Substitutions in a minibinder against a Streptococcus iniae DUF1722 protein

The target was a DUF1722 domain-containing protein from Streptococcus iniae.

Target sequence: MIEKREKLLSEKLWAEYKYEVLSKCPRTYLQIREYLKNDFVEVAQVQFLISKAQELEENPFYVINASEHMWGYFKKVATNDEKEAFFALLEAYKKKEVNKRAYYSGLSETFREIP

Starting binder sequence: MSARERFRRALNSLFRAFDVLVARYERAREEAEEGGDDDDEEEEERLRRLLFAAFLFLLIALLRPPESEEEIEEEIEEIARFRRLLQ

This is the structural model for those sequences.
Amino acid sequence: MIEKREKLLSEKLWAEYKYEVLSKCPRTYLQIREYLKNDFVEVAQVQFLISKAQELEENPFYVINASEHMWGYFKKVATNDEKEAFFALLEAYKKKEVNKRAYYSGLSETFREIP
Amino acid sequence: MSARERFRRALNSLFRAFDVLVARYERAREEAEEGGDDDDEEEEERLRRLLFAAFLFLLIALLRPPESEEEIEEEIEEIARFRRLLQ
């Protein structure tokens, strides 16, 4: 049973692509996550599913969801001002009060701290 | 390989580095929390700022993917520069 290498390669590949997949197809995102719970997995199957998701166009709802998913890494360390700014921008984007360019610009200005 | 595929590979490599940076930050936070000295607190803050910068870069790249080949090439170069800062 030499599944250990396939599992490691599959998990590495998944870590590389999970947010792109999430921004395009949450169903495929969940499908790969569920697949990777198995003891035996094949990297070729993960590659196939990633490739299928990559054929789809980005969806604004999925972009918002990916933003919130990534935000989870920062909420323990974000200042109150950073938190308020992120959610204010996200809400404006959800309501279509700002376009994608304005949203990106707002995020960059709000969270710029590194020279 | 197409420019768009090269961009996806570059972006995904940055996601991989981001996961490593998260683990480094959590370790540094534990060290500072366990009664660490000024050096431990400075390391925690440095890693927090790097993690925040990495988050910003990834979020903007995900939310505003480049559309033209010119934009794609520029973004690939920016990712490479940012990856060096994380090392």
């Amino acid at each position: 049973m030499i599944e250990k290498r396939e599992k490691l390669l599959s998990e590495k590949l998944w870590a590389e692509y999970k947010y792109e997949v999430l921004s395009k197809c949450p169903r495929t995102y969940l499908q790969i996550r569920e697949y990777l719970k198995n003891d035996f997995v094949e990297v070729a199957q993960v590659q196939f599913l990633i490739s299928k998701a990559q054929e789809l166009e980005e969806n604004p709802f999925y972009v918002i969801n990916a933003s919130e998913h990534m935000w989870g890494y920062f909420k323990k360390v974000a200042t109150n001002d950073e938190k308020e700014a992120f959610f204010a921008l996200l809400e404006a984007y959800k309501k279509k009060e700002v376009n994608k360019r304005a949203y990106y610009s707002g995020l960059s200005e709000t969270f710029r701290e590194i020279p | 390989m197409s420019a768009r595929e090269r961009f996806r590979r570059a972006l995904n490599s940055l996601f991989r580095a981001f996961d490593v940076l998260v683990a480094r930050y959590e370790r540094a936070r534990e060290e500072a929390e366990e009664g660490g000295d000024d050096d431990d607190e400075e390391e925690e803050e440095r890693l927090r700022r790097l993690l925040f910068a990495a988050f910003l870069f990834l979020l903007i790249a995900l939310l505003r993917p480049p559309e033209s080949e010119e934009e794609i090439e520029e973004e690939i170069e920016e990712i490479a520069r940012f990856r060096r800062l994380l090392q």

All structures and binding outcomes described here were predicted by computation, not measured.

The first variant combined R48->L and F52->E in the binder's second helix and came out behind the starting design in the prediction. Neither binder could be placed reliably on the target, so contacts could not explain the difference.

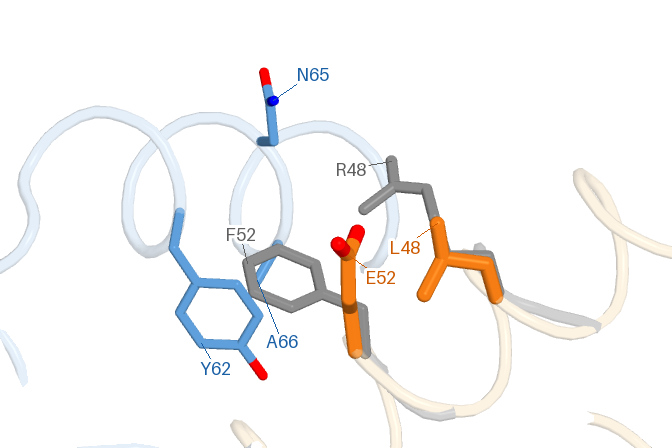
R48->L and F52->E near target Y62, N65 and A66, with the old binder laid onto the new pose, old side chains in gray, new ones in orange and target residues in blue. Each close-up shows one of several predicted models, with close polar atoms joined by dashes; a bond that most other predictions lack is treated as absent in the text.

With F55->H and L59->E, the modelled interaction got weaker than that of the starting design. Both substitutions made hydrophobic positions polar, but the binder's placement remained too uncertain to link this to any contact.

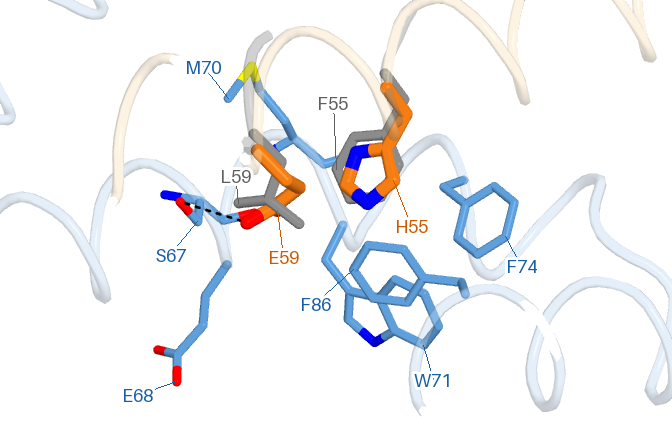
F55->H and L59->E near target M70, W71 and F86, with the old binder laid onto the new pose.

Pairing R29->Q with F55->W also came out behind in the prediction. This variant removed a positive charge and enlarged an aromatic ring, again without a dependable pose to interpret.

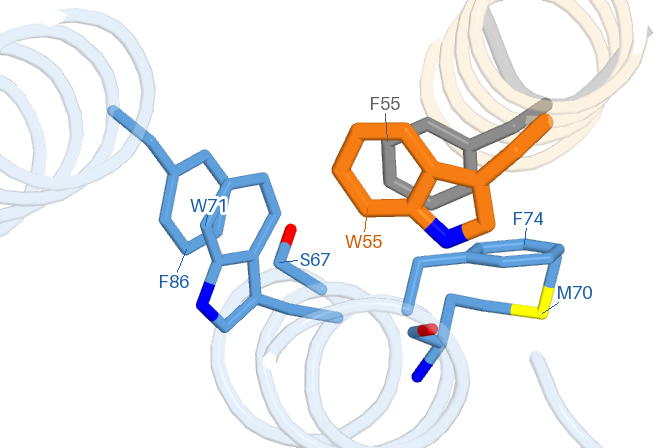
F55->W with target M70, W71, F74 and F86.

E75->D, in the third helix, made the modelled interaction stronger. The binder now adopted a credible pose, in which D75 lay against target K100 and formed salt bridges with K100 and R101. Aspartate keeps glutamate's charge on a shorter side chain, which may have suited this basic patch. The variant became the best design so far.

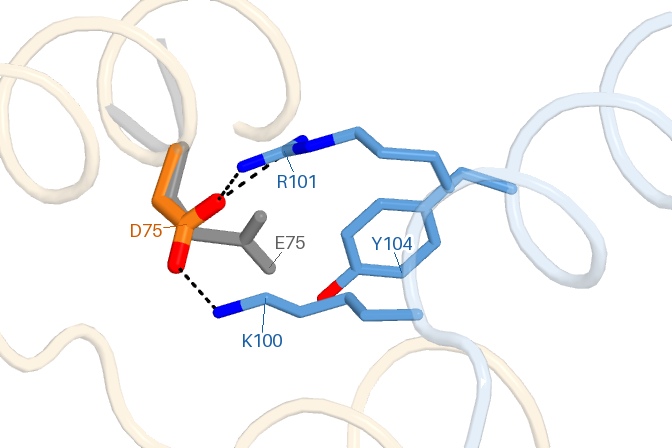
E75->D with target K100, R101 and Y104, with the old binder laid onto the new pose.

D19->G with L59->V came out about level in the prediction and was not kept. Glycine gave up the salt bridge to target K18, while valine still reached target F86 but no longer S67 or L89. New contacts, including binder F18 against target Y19, may have offset these losses.

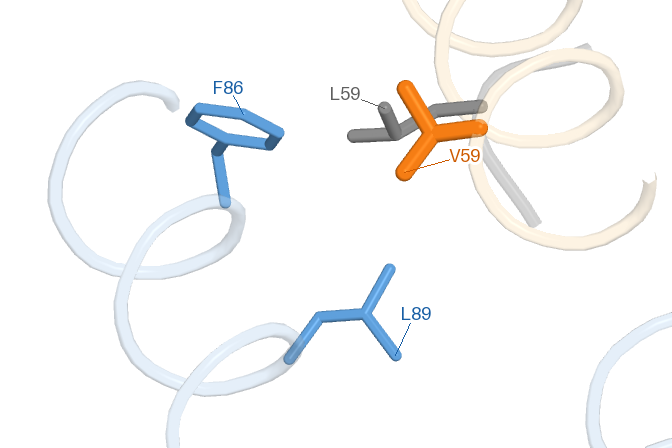
L59->V with target F86 and L89, with the old binder laid onto the new pose.

The combination of F55->R and E71->K fell far behind in the prediction, and the binder lost its defined placement. Binder F55 had sat against target M70, W71 and F86, and binder E71 had formed a salt bridge with target K100. A charge in a hydrophobic site and a lysine facing another lysine were both plausible causes.

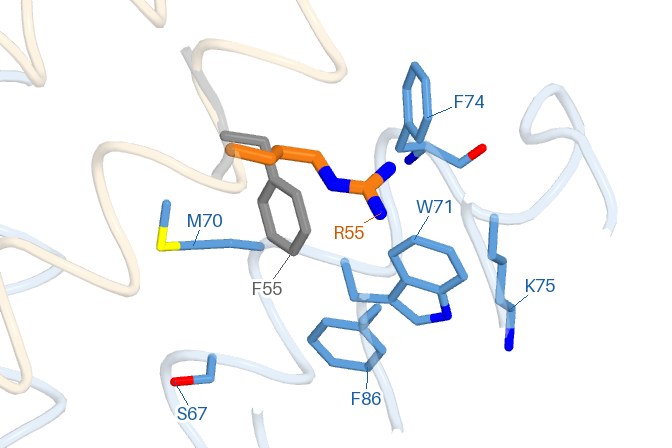
F55->R near target M70, W71 and F86, with the variant laid onto the earlier design's pose.

When E26->Y was combined with L85->R, the modelled interaction got much stronger. Binder E26 had made no lasting contact, whereas the tyrosine hydrogen-bonded to the backbone of target Y73. Arginine preserved leucine's contact with target F111, and binder L50 and L86 now met that ring too, although binder A53 left it. The gain could not be divided between the substitutions, and both entered the best design so far.

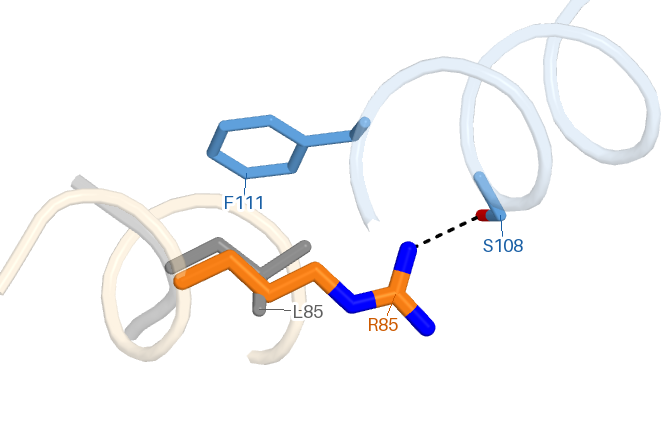
L85->R with target S108 and F111.

F52->I with R85->F came out far behind in the prediction. Isoleucine still touched target F74 and E82 and added A78, and the new phenylalanine still touched target F111. Elsewhere, binder R29, R48 and L86 lost contact with target V77, F74 and F111, respectively, while other contacts formed. These shifts did not clearly account for so large a drop.

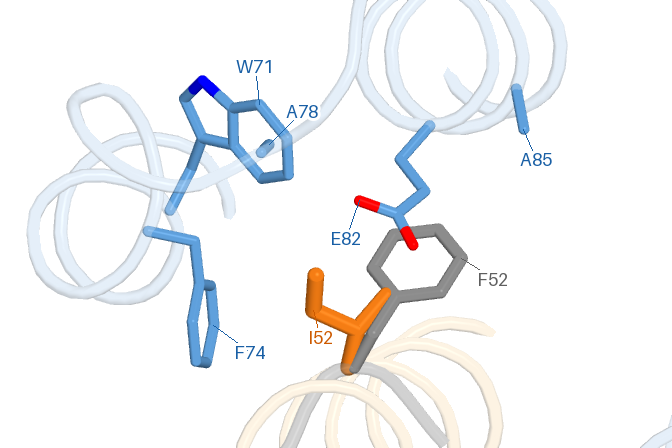
F52->I with target W71, F74, A78 and E82.

For A61->F with R85->L, the modelled interaction was essentially unchanged. Position 61 exchanged a backbone hydrogen bond to target Y104 for packing against that residue, and leucine maintained the contact with target F111. Arginine at 85 therefore seemed dispensable, at least alongside F61. The best design so far stayed as it was.

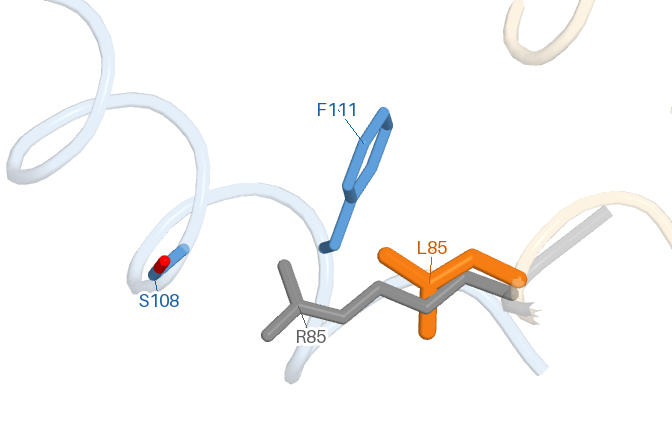
R85->L with target S108 and F111.

A variant carrying Y25->F and I60->A came out behind in the prediction. Phenylalanine rested on target V77 as tyrosine had. Binder I60, however, had fitted against target K100, Y103 and Y104, whereas alanine only grazed L89, K100 and Y104. The salt bridge from binder E71 to target K100 also disappeared, suggesting that the smaller side chain unsettled this region.

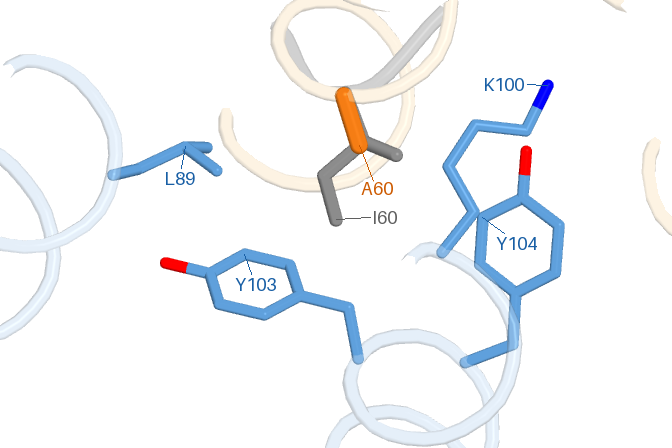
I60->A with target L89, K100, Y103 and Y104.

F15->V and D19->N together weakened the modelled interaction. Valine touched target E16 in place of Y19 and M70, which the phenylalanine ring had covered, and neutral asparagine lost the salt bridge to target K18. Since an earlier variant had tolerated glycine at 19, the missing ring was the likelier cause, though it was not isolated here.

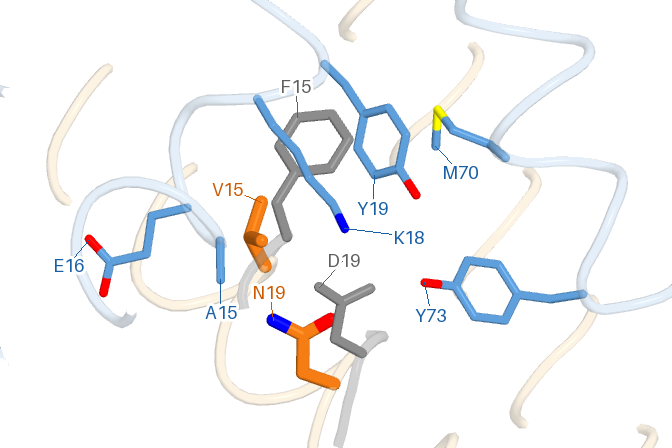
F15->V and D19->N with target E16, K18, Y19 and M70.

N12->S left the prediction about where it was and was not adopted. Serine stayed against target E16 and Y17 but lacked asparagine's hydrogen bond to target E20, which suggested that this bond contributed little.

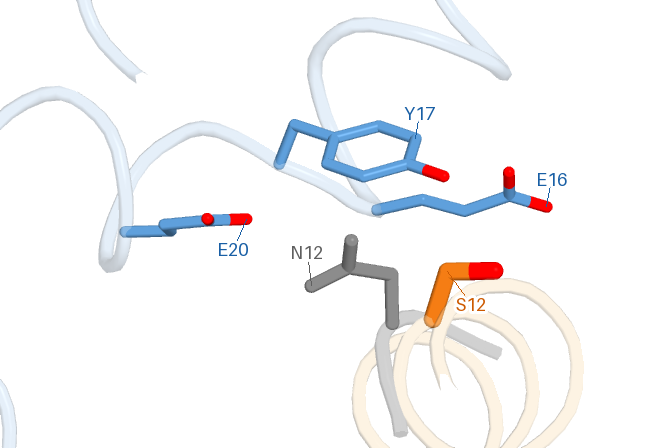
N12->S with target E16, Y17 and E20.

On its own, I60->A made the modelled interaction weaker. Alanine remained in contact with target Y103 and Y104 but not K100, and binder E71 and D75 also stopped pressing against that lysine. This agreed with the earlier paired variant: isoleucine's bulk probably both filled the site and helped hold K100 against the binder's acidic residues.

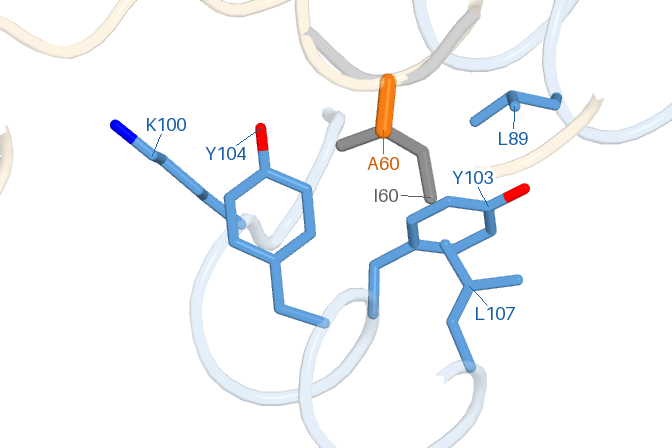
I60->A with target L89, K100, Y103 and Y104.

With N12->Y and R64->S, the modelled interaction became much weaker. Tyrosine left target E16 and Y17 for E20, K24 and E58, hydrogen-bonding to E58. Serine, in the binder's loop, kept the backbone hydrogen bond to target K100 and removed a nearby like charge, but lost contact with target V98. A salt bridge between binder E78 and target R101 vanished as well. Either the bulky ring or the shortened loop residue could have been responsible.

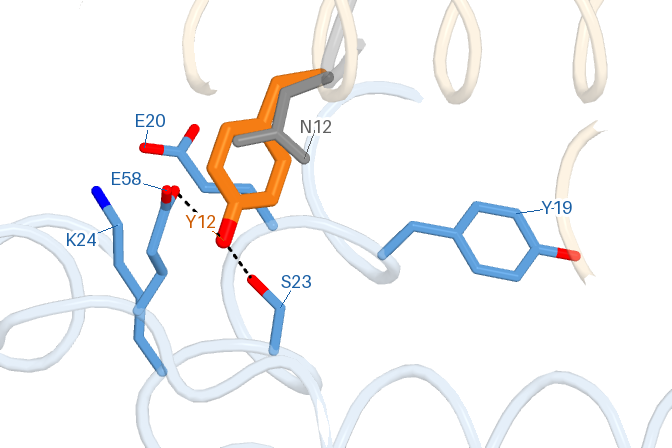
N12->Y with target E20, K24 and E58, with the old binder laid onto the new pose.

N12->R with R85->L came out behind in the prediction. The new arginine lay against target E16 and Y17 and hydrogen-bonded to Y17 instead of E20, while leucine again touched target F111. Binder R48 lost a hydrogen bond to the backbone of target V77. Given the earlier neutral results involving S12 and L85, position 12 may have preferred a small residue, but the pairing left this uncertain.

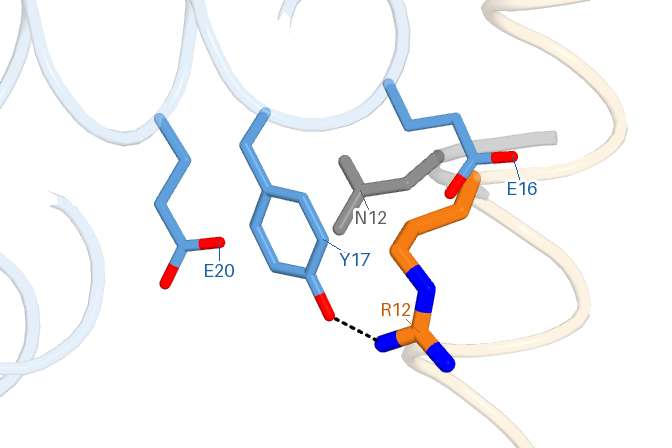
N12->R with target E16, Y17 and E20.

L50->F and R81->T produced no clear change in the modelled interaction and were not retained. Phenylalanine met target F111 and I114 just as leucine had, so the larger side chain found no new partner. Binder R81 had only brushed target S108, leaving threonine little to lose.

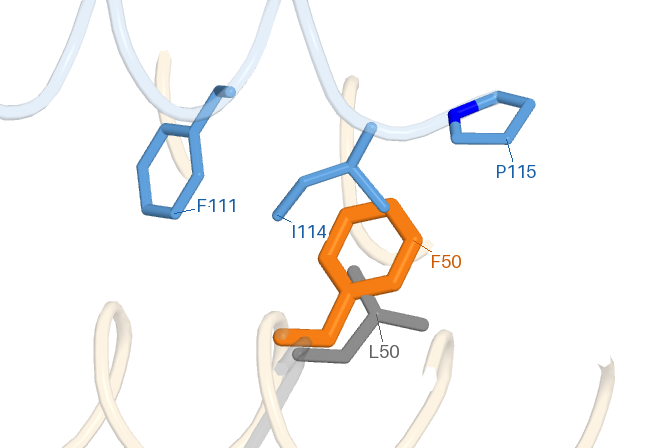
L50->F with target F111, I114 and P115.

Y25->W with L63->M came out ahead in the prediction. Tyrosine had reached only target V77, whereas the broader tryptophan also covered Y73 and F74. Methionine kept leucine's contacts with target L89 and Y93. Binder F18 gained contact with target Y19 and M70, although binder Y26 lost its hydrogen bond to the Y73 backbone. Wider aromatic packing was a plausible explanation, but neither substitution was tested alone. This variant became the best design so far.

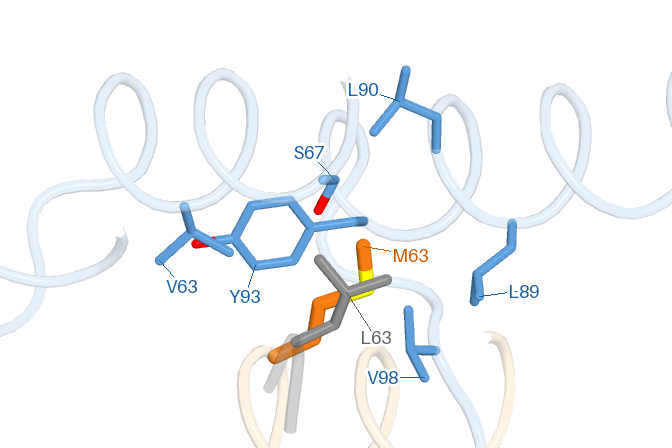
L63->M with target L89, L90 and Y93.

The single substitution F15->L weakened the modelled interaction. Leucine still reached target Y19 but not M70, and the hydrogen bond from binder D19 to target Y19 was lost. As with valine earlier, a smaller aliphatic residue apparently could not span the surface that the ring had covered.

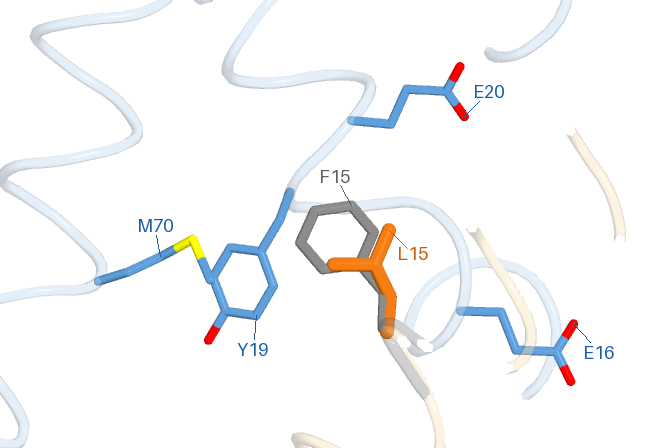
F15->L with target E16, Y19, E20 and M70.

Y26->L combined with F57->E came out behind in the prediction. Leucine did not sustain tyrosine's contact with target Y73, and glutamate touched target L107 but no longer Y104. Each substitution removed a ring from an aromatic partner, and glutamate also put a charge beside a hydrophobic residue, so either may have contributed.

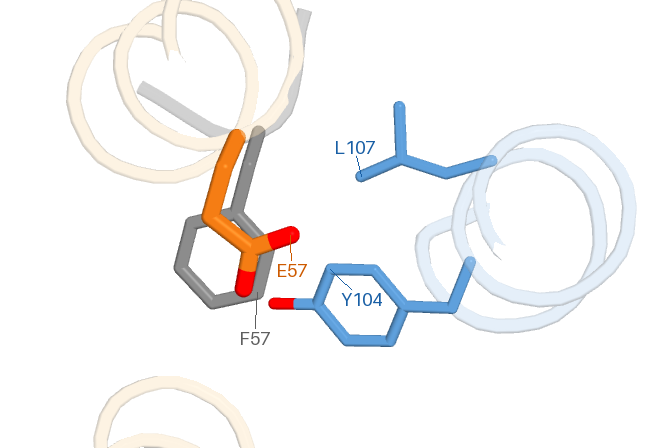
F57->E with target Y104 and L107.

The best design overall carried Y25->W, E26->Y, L63->M, E75->D and L85->R. It came out far ahead of the starting design in the prediction and had a well-defined modelled interface.

Final binder sequence: MSARERFRRALNSLFRAFDVLVARWYRAREEAEEGGDDDDEEEEERLRRLLFAAFLFLLIALMRPPESEEEIEEDIEEIARFRRRLQ

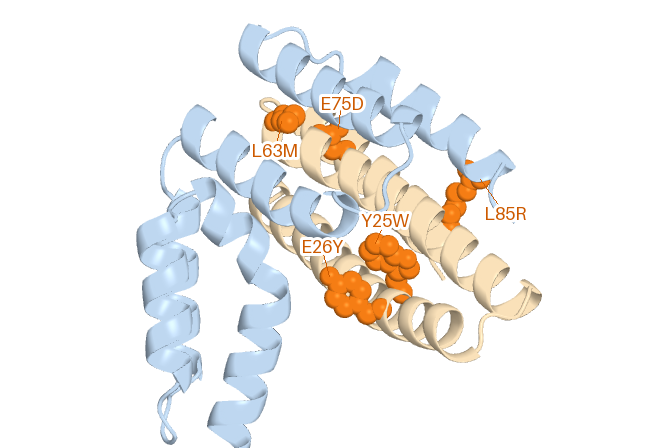
The whole final complex, with the target in pale blue, the binder in pale orange and side chains that differ from the start as orange spheres.

Overall, the predictions favored broad hydrophobic and aromatic coverage of this target, with acidic residues beside its basic patch. In the binder's first helix, they favored phenylalanine at 15 against target Y19 and M70, and large aromatics at 25 and 26 around target Y73, F74 and V77. In the second helix, binder F52 and F55 met the surface formed by target M70, W71, F74 and F86, binder L59 and M63 lay near target L89, and binder F57 and I60 met target Y104. Binder E71, E74 and D75 paired with target K100 and R101, while binder L50, F82, R85 and L86 gathered around target F111.

The firmest support, from single substitutions, was for aspartate at binder position 75, phenylalanine at 15 and a bulky hydrophobic residue such as isoleucine at 60. Serine was tolerated at 12, and substitutions at 19, 50, 59, 61 and 81 appeared in variants with little predicted change. The predictions argued against shrinking F15 or I60. Less certainly, because the substitutions came in pairs, they also disfavored replacing F52 or F55, removing the rings at 26 and 57, placing a large residue at 12, shortening R64, and putting a positive charge at 71 opposite target K100.